Q: What are the two sequences?

A: The target is the bacterial ribonuclease VapC: MCKRREEGPEKVILVDTDVLIWVLRGREDIVRRFEEALEEKEGFVFITPVQEAEIFAGARKGEESLINSFLSSLKNIPIDSESGSRAGEYLAKYGKSHGTTLADAFVAAVASVNGLKLWTLNRKHFPMLKREDFFS

The starting binder is a nanobody: QVQLQESGGGLVEAGGSLRLSCLGSGLTRFIYEYGWFRQAPGKEREFVASIDVNSGSTNYADSVKGRFTISRDNAKNTVYLQMSSLKPEDTAVYYCAGRLFTPRTVWGQGTQVTVSS

The predicted pose of the binder on its target:
């Protein structure tokens, strides 16, 4: 069903780690789009503990304060049991065929369960999501 | 966008005190560190003080330690520089700066501080 937003709060964005890394590295097109999303009154930018873990795992020496401030500016959606079950379904269906990792499965699951659009630079990592489920 | 606006500069006698304010507007959530810098005529801009948004940790140039205090009011999106025991060599244009995690630095327009002997 085609969905024009007739009413209700603006939908929110779930951001994959690759986008977050490029924001921190200052890639102009991504930074501009990120800033635009946050300037919109209802454009909260969300992550999950998965992205938080991946960012910290890749942190360079001396980046801890910058990363803490960055992640504190974002909303973090907890991973609950419903997301866990959904991630399991995704892994069962796409793990072998598409190499879907547990991390990608959880990110997709949180997006699906919460009705969020996923912002990623690698849509092929998310075969379980439809074109309309991505933030462009 | 992020904007910074300084205020509180002026003429003050040596030994006196002055408090500078830096009001942030727009996407100030992007700022992870605030700083004060100053530039005297014919000299390069130099660091004065900084404060980390997350931890509250502060740093000071050796020339101002013990005389200047940087602080922040989260609710007002305002950073302060409390200056005391002012000396003629503190005369300068003072700039507020914000370091963003989208890595760029935003500068205010500056406020003049003149310390008379």
């Amino acid at each position: 069903m085609c969905k024009r937003r007739e009413e209700g709060p603006e939908k929110v964005i779930l951001v994959d780690t690759d986008v977050l890394i490029w924001v921190l590295r200052g890639r102009e097109d991504i930074v501009r789009r990120f800033e635009e999303a946050l300037e919109e009154k209802e454009g909260f930018v969300f992550i999950t503990p998965v992205q938080e873990a991946e960012i910290f795992a890749g942190a360079r020496k001396g980046e801890e304060s910058l990363i803490n401030s960055f992640l504190s500016s974002l909303k973090n959606i907890p991973i609950d049991s419903e997301s866990g079950s959904r991630a399991g379904e995704y892994l069962a269906k796409y793990g072998k065929s598409h190499g879907t990792t547990l991390a990608d499965a959880f990110v997709a699951a949180v997006a699906s369960v919460n009705g969020l659009k996923l912002w990623t630079l690698n849509r092929k990592h998310f075969p379980m999501l439809k074109r309309e489920d991505f933030f462009s | 966008q992020v904007q910074l606006q300084e205020s509180g500069g002026g003429l003050v006698e040596a030994g006196g005190s002055l408090r500078l304010s830096c009001l942030g507007s727009g996407l100030t959530r992007f700022i992870y560190e605030y700083g004060w810098f100053r530039q005297a005529p014919g000299k390069e801009r130099e660091f004065v003080a900084s404060i980390d948004v997350n931890s509250g940790s502060t740093n000071y140039a050796d020339s101002v330690k013990g005389r200047f205090t940087i602080s922040r009011d989260n609710a007002k999106n305002t950073v302060y520089l409390q200056m005391s025991s002012l000396k003629p060599e503190d005369t300068a244009v003072y700039y507020c700066a914000g370091r963003l995690f989208t890595p760029r630095t935003v500068w205010g327009q500056g406020t003049q501080v003149t310390v008379s002997s």

Numbering is sequential along each chain, not by an antibody scheme. All structures and binding outcomes here are computed, not measured.

Q: Where does the nanobody sit?

A: On a mostly helical surface. In its CDR1, Leu27 lies against target Glu35 and Glu39, Arg29 against Ser73, Phe30 against Phe34, Glu35 and Leu38, and Tyr32 against Leu66. Its CDR2 reaches target Ser65, while its CDR3 spans target Leu24 to Ser73, across two stretches of the chain.

Q: Should F101Y go into the affinity-maturation round?

A: No; it is predicted to undermine binding. Binder Phe101, in CDR3, rests on target Leu66, Ser69, Phe70 and Ser73. With tyrosine, no reliable pose emerges, so the added hydroxyl may not fit in this setting.

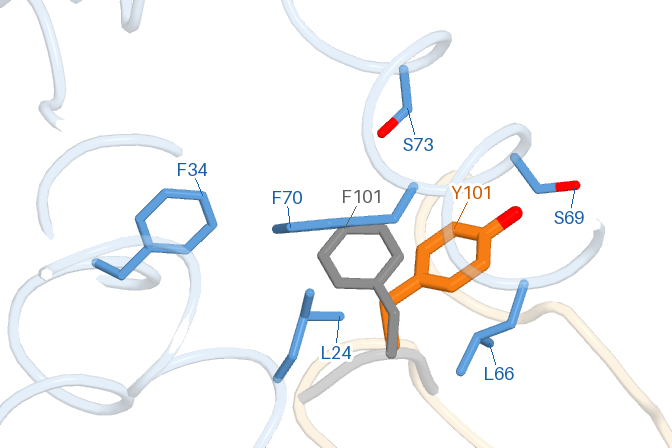
F101Y near target Leu66, Phe70 and Ser73, with the old side chain gray, the new one orange and target residues blue. Dashes in these pictures mark polar contacts in a single prediction; the text follows the consensus of the predictions, so the two can differ.

Q: How do N54T and F101Y together alter recognition?

A: Predicted recognition worsens. Binder Asn54, in CDR2, only grazes target Asn68, Ser69 and Ser72. The placement is again uncertain, so threonine does not rescue the tyrosine.

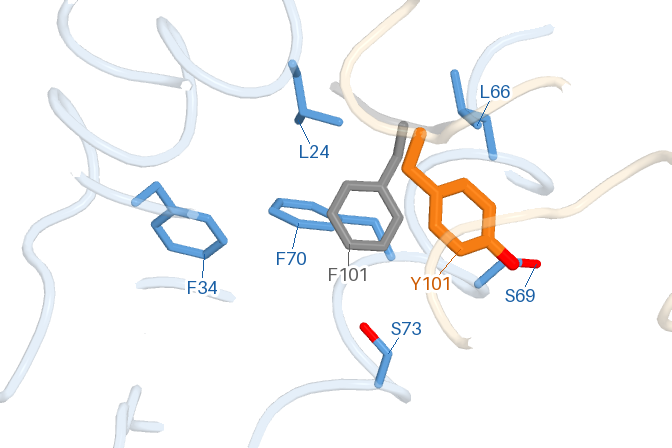
F101Y beside target Phe34, Leu66 and Phe70.

Q: Would the R29K variant lose grip?

A: Yes, its modelled grip loosens. Binder Arg29 leans on target Ser73, and the variant has no settled position. Lysine keeps the charge, so arginine's reach or flat tip may matter.

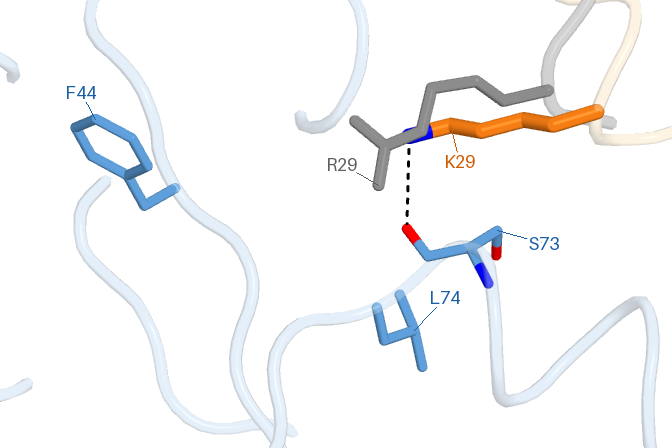
R29K near target Phe44, Ser73 and Leu74.

Q: Is F101L better, worse or a tie?

A: Worse in the prediction, with no dependable pose. Leucine stays hydrophobic but probably covers target Leu66 and Phe70 less well than a ring.

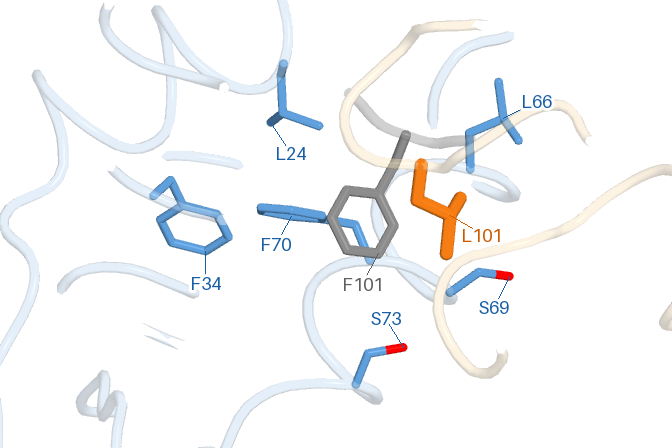
F101L beside target Leu66, Ser69 and Phe70.

Q: Do Y32L and N54S make a weaker binder?

A: Yes, a far weaker one by prediction. Binder Tyr32 loses the ring that lies on target Leu66, and the lightly engaged Asn54 shrinks. The docking is unresolved, and neither replacement can be blamed alone.

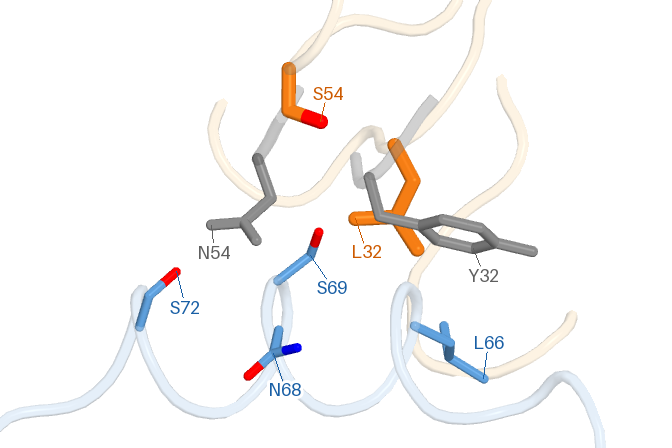
Y32L and N54S near target Leu66, Asn68, Ser69 and Ser72.

Q: Does binding survive F101D intact?

A: No, it is predicted to weaken sharply, leaving no credible pose. Aspartate would put a charge against target Leu66 and Phe70, where shedding its water is probably costly.

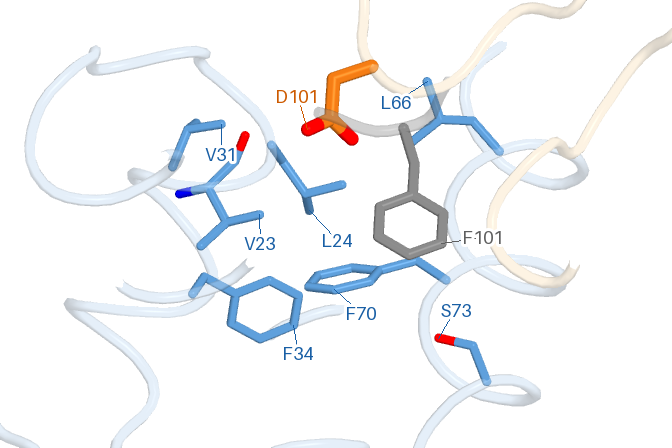
F101D, overlaid on the earlier pose, near target Phe34, Leu66 and Phe70.

Q: Should F30Y go forward for maturation?

A: No; predicted binding suffers. Binder Phe30 sits against target Phe34, Glu35 and Leu38, and tyrosine leaves the arrangement uncertain. There may be no room for a longer, more polar ring.

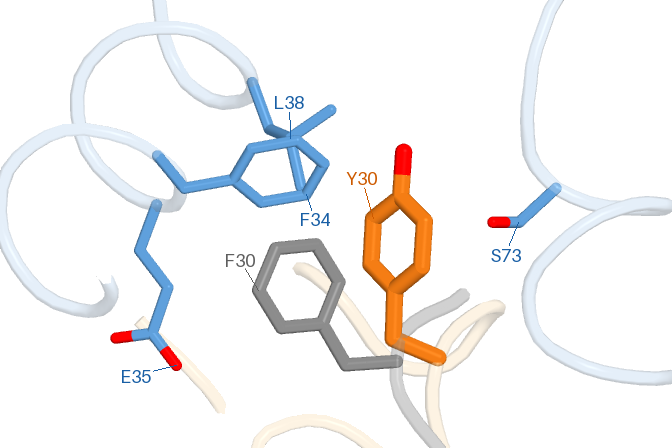
F30Y beside target Phe34, Glu35 and Leu38.

Q: How does P103I alter recognition?

A: It worsens in the model, with no firm placement. Binder Pro103 nestles against target Leu24, Arg25 and Gly26. Proline restricts the backbone, so isoleucine may cost CDR3 a useful shape.

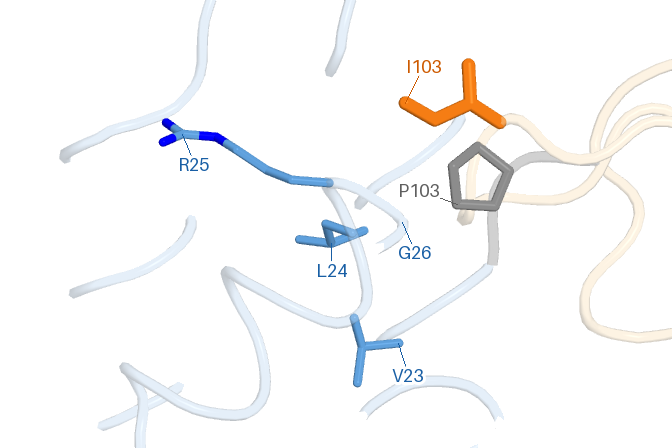
P103I near target Leu24, Arg25 and Gly26.

Q: Would the F30I variant lose grip?

A: No, its predicted grip tightens, making it the best design so far. Binder Ile30 keeps target Glu35 but gives up Phe34 and Leu38. Meanwhile, binder Thr102 gains Glu35 and binder Phe101 now reaches Phe34. The smaller side chain may let CDR3 settle closer.

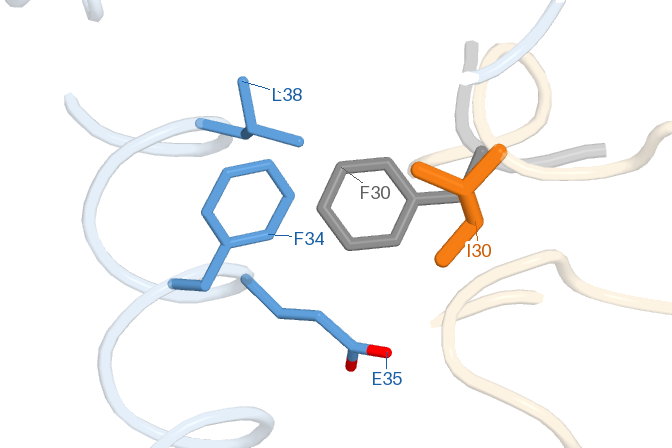
F30I beside target Phe34, Glu35 and Leu38.

Q: With Ile30 in place, are N54Y and F101Y better, worse or a tie?

A: Better by prediction, and both join the best design so far. Binder residue 54 trades a hydrogen bond to the backbone of target Ser65, and contact with Ser69, for packing against Asn68. Binder Tyr101 leaves target Leu66, keeps Phe34, Ser69, Phe70 and Ser73, and hydrogen-bonds to Ser73.

F101Y fared worse earlier, so context matters. Ile30 may make room for the hydroxyl, or Tyr54 may supply the gain; this pair cannot separate them.

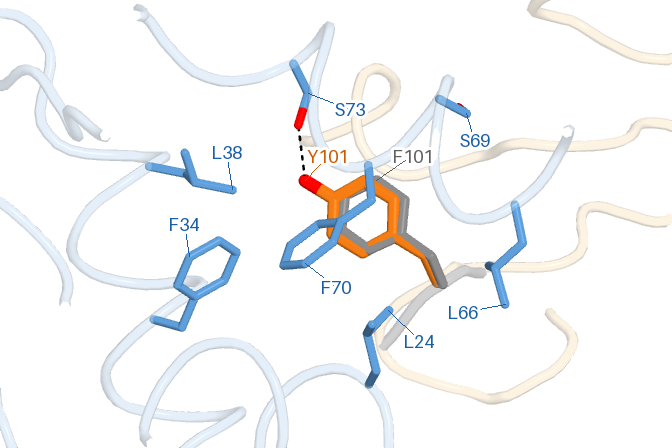
F101Y among target Phe34, Ser69, Phe70 and Ser73.

Q: Do L27I and Y32Q make a weaker binder?

A: Yes, far weaker in the model, with no trustworthy pose. Binder Leu27 now lies along target Glu35, Leu38 and Glu39, and Tyr32 on Leu66. Altered branching at the first or lost ring packing at the second could be responsible.

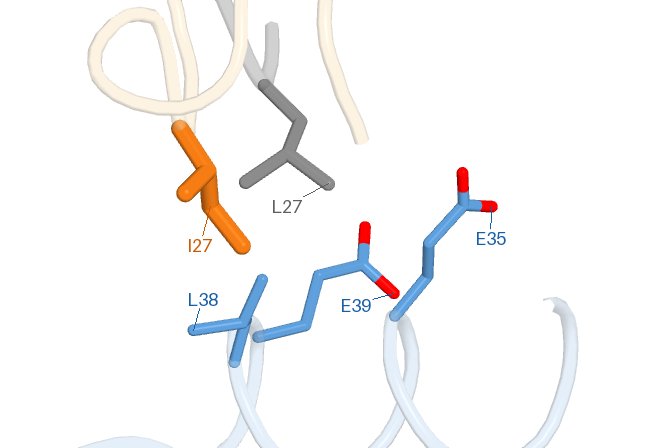
L27I near target Glu35, Leu38 and Glu39.

Q: Does binding survive L27R and Y101H intact?

A: No, predicted binding drops steeply and the docking becomes uncertain. Arginine might seem suited to target Glu35 and Glu39, but it replaces a leucine that also touches Leu38. Histidine offers target Phe34 and Phe70 a smaller, more polar ring. Either could hurt.

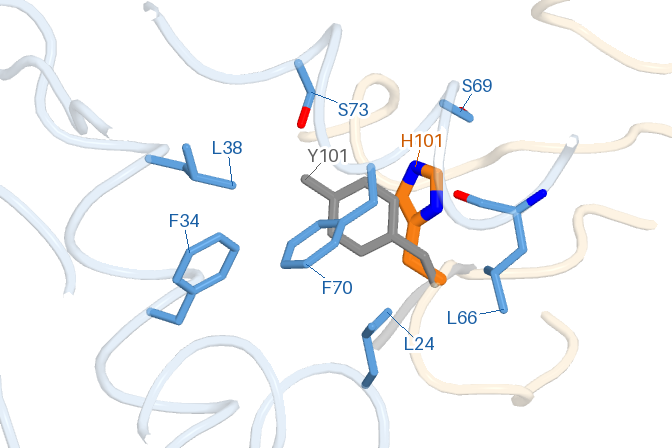
Y101H, overlaid on the earlier pose, near target Phe34, Phe70 and Ser73.

Q: Should Y54K enter the maturation round?

A: No; it is expected to reduce binding. Binder Lys54 still touches target Asn68, and binder Tyr101 even gains Leu66. The contacts do not explain the loss, though a flexible chain may pack less firmly than a ring.

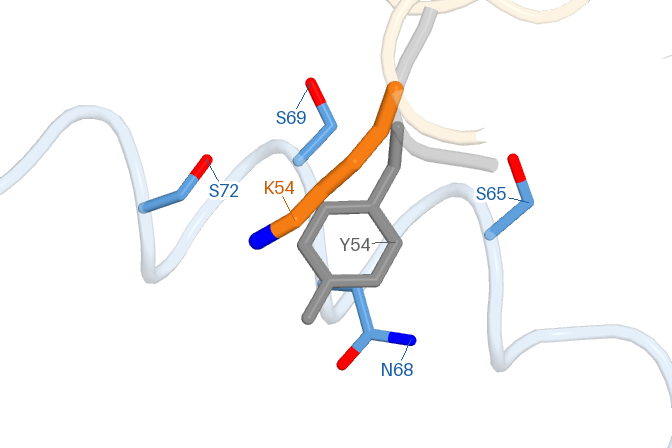
Y54K near target Ser65, Asn68 and Ser69.

Q: How does Y101V alter recognition?

A: Predicted recognition worsens. Binder Val101 touches target Leu66, Ser69 and Phe70, but loses Phe34 and Ser73, hydrogen bond included. Binder Thr102 picks up Phe34, apparently without compensating. Valine seems too short to span the patch.

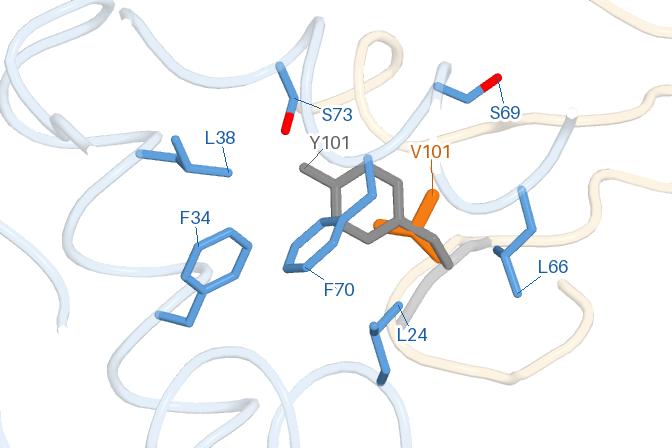
Y101V among target Phe34, Leu66, Phe70 and Ser73.

Q: Would the L27E variant lose grip?

A: Yes, its computed grip loosens greatly, and no clear pose remains. Glutamate probably repels target Glu35 and Glu39 while giving up leucine's hydrophobic contact with Leu38.

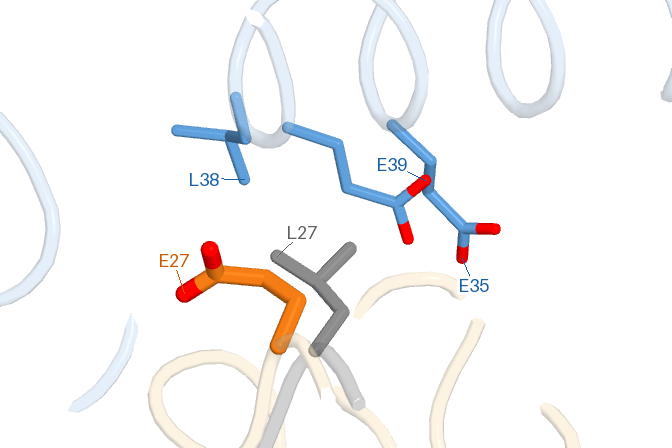
L27E beside target Glu35, Leu38 and Glu39.

Q: Are I31V and Y101D better, worse or a tie?

A: Far worse by prediction, with the placement unresolved. Binder Ile31 makes no lasting target contact, whereas Tyr101 is central. Aspartate there was already damaging alone, making it the likelier cause, though valine may contribute.

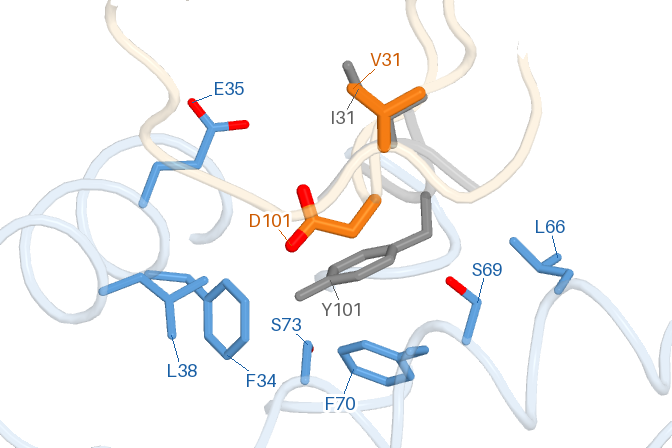
Y101D and I31V, overlaid on the earlier pose, near target Phe34, Leu38 and Phe70.

Q: Does E33K make a weaker binder?

A: No, a stronger one in the prediction, and it joins the best design so far. Neither glutamate nor lysine at this CDR1 position steadily touches the target, so direct contact does not explain it. The charge reversal might act through loop shape or longer-range electrostatics.

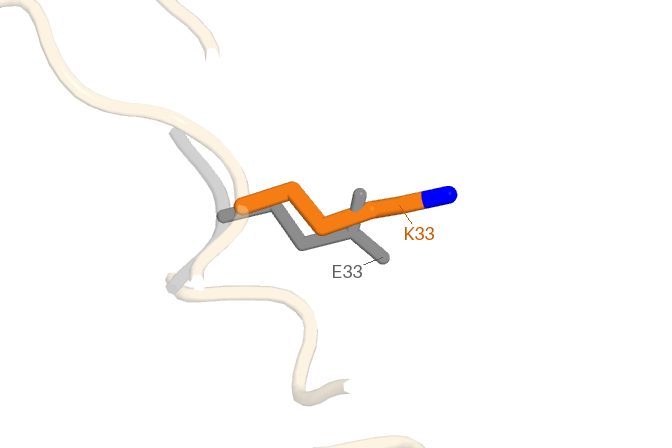
E33K, with no target residue close enough to be drawn.

Q: Does binding survive Y101F and T102H intact?

A: No, predicted binding weakens greatly. Binder Phe101 regains target Leu66 but loses Val23, Phe34 and the Ser73 hydrogen bond. Binder His102 keeps threonine's contact with target Val31 and hydrogen bond to Glu35, but no longer packs against Glu35.

Binder Arg29 also moves from target Leu38 to the backbone of Ser73, and binder Pro103 loses Leu24. The interface seems to shift, and either replacement could drive that.

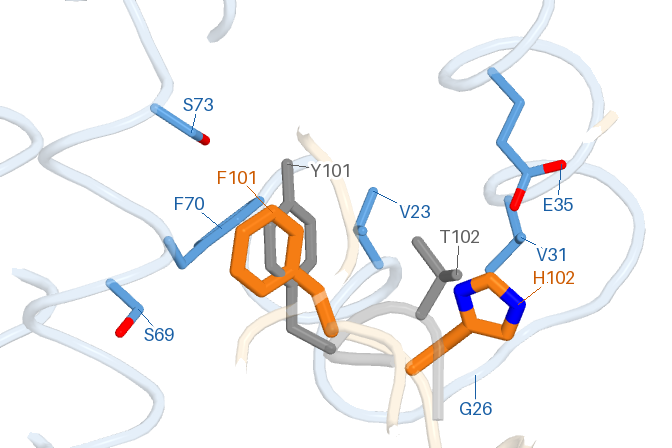
Y101F and T102H near target Val23, Val31, Glu35, Phe70 and Ser73.

Q: Which design is best overall?

A: The one carrying F30I, E33K, N54Y and F101Y, which has a confidently modelled interface and is predicted to bind far better than the start: QVQLQESGGGLVEAGGSLRLSCLGSGLTRIIYKYGWFRQAPGKEREFVASIDVYSGSTNYADSVKGRFTISRDNAKNTVYLQMSSLKPEDTAVYYCAGRLYTPRTVWGQGTQVTVSS

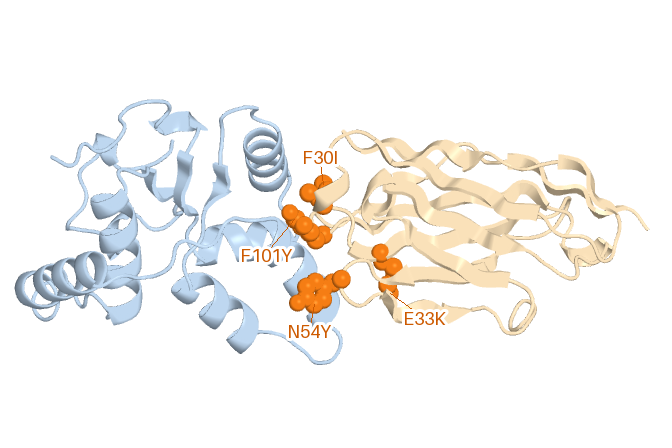
The final complex, with the target pale blue, the binder pale orange and side chains differing from the start as orange spheres.

Q: What does this target want from a binder?

A: The predictions favor an aromatic ring at binder position 101, against target Val23, Phe34, Ser69 and Phe70. Tyrosine adds a hydrogen bond to target Ser73, but is favored only in designs that also carry Ile30 and Tyr54. Position 30 prefers isoleucine to either ring tried, and position 54 prefers tyrosine to lysine against target Asn68. Lysine beats glutamate at binder position 33, for unclear reasons.

They also favor keeping binder Leu27 and Arg29 on target Leu38, and binder Pro103 on target Leu24 to Gly26. Binder Tyr32 covers target Leu66 and binder Thr102 hydrogen-bonds to target Glu35, though neither is changed alone. Binder Arg104's salt bridge to target Glu35 persists but is untested.

They argue against acidic side chains at binder positions 27 and 101, against shrinking 101 to an aliphatic residue, and against assuming that a replacement behaves the same once other positions change.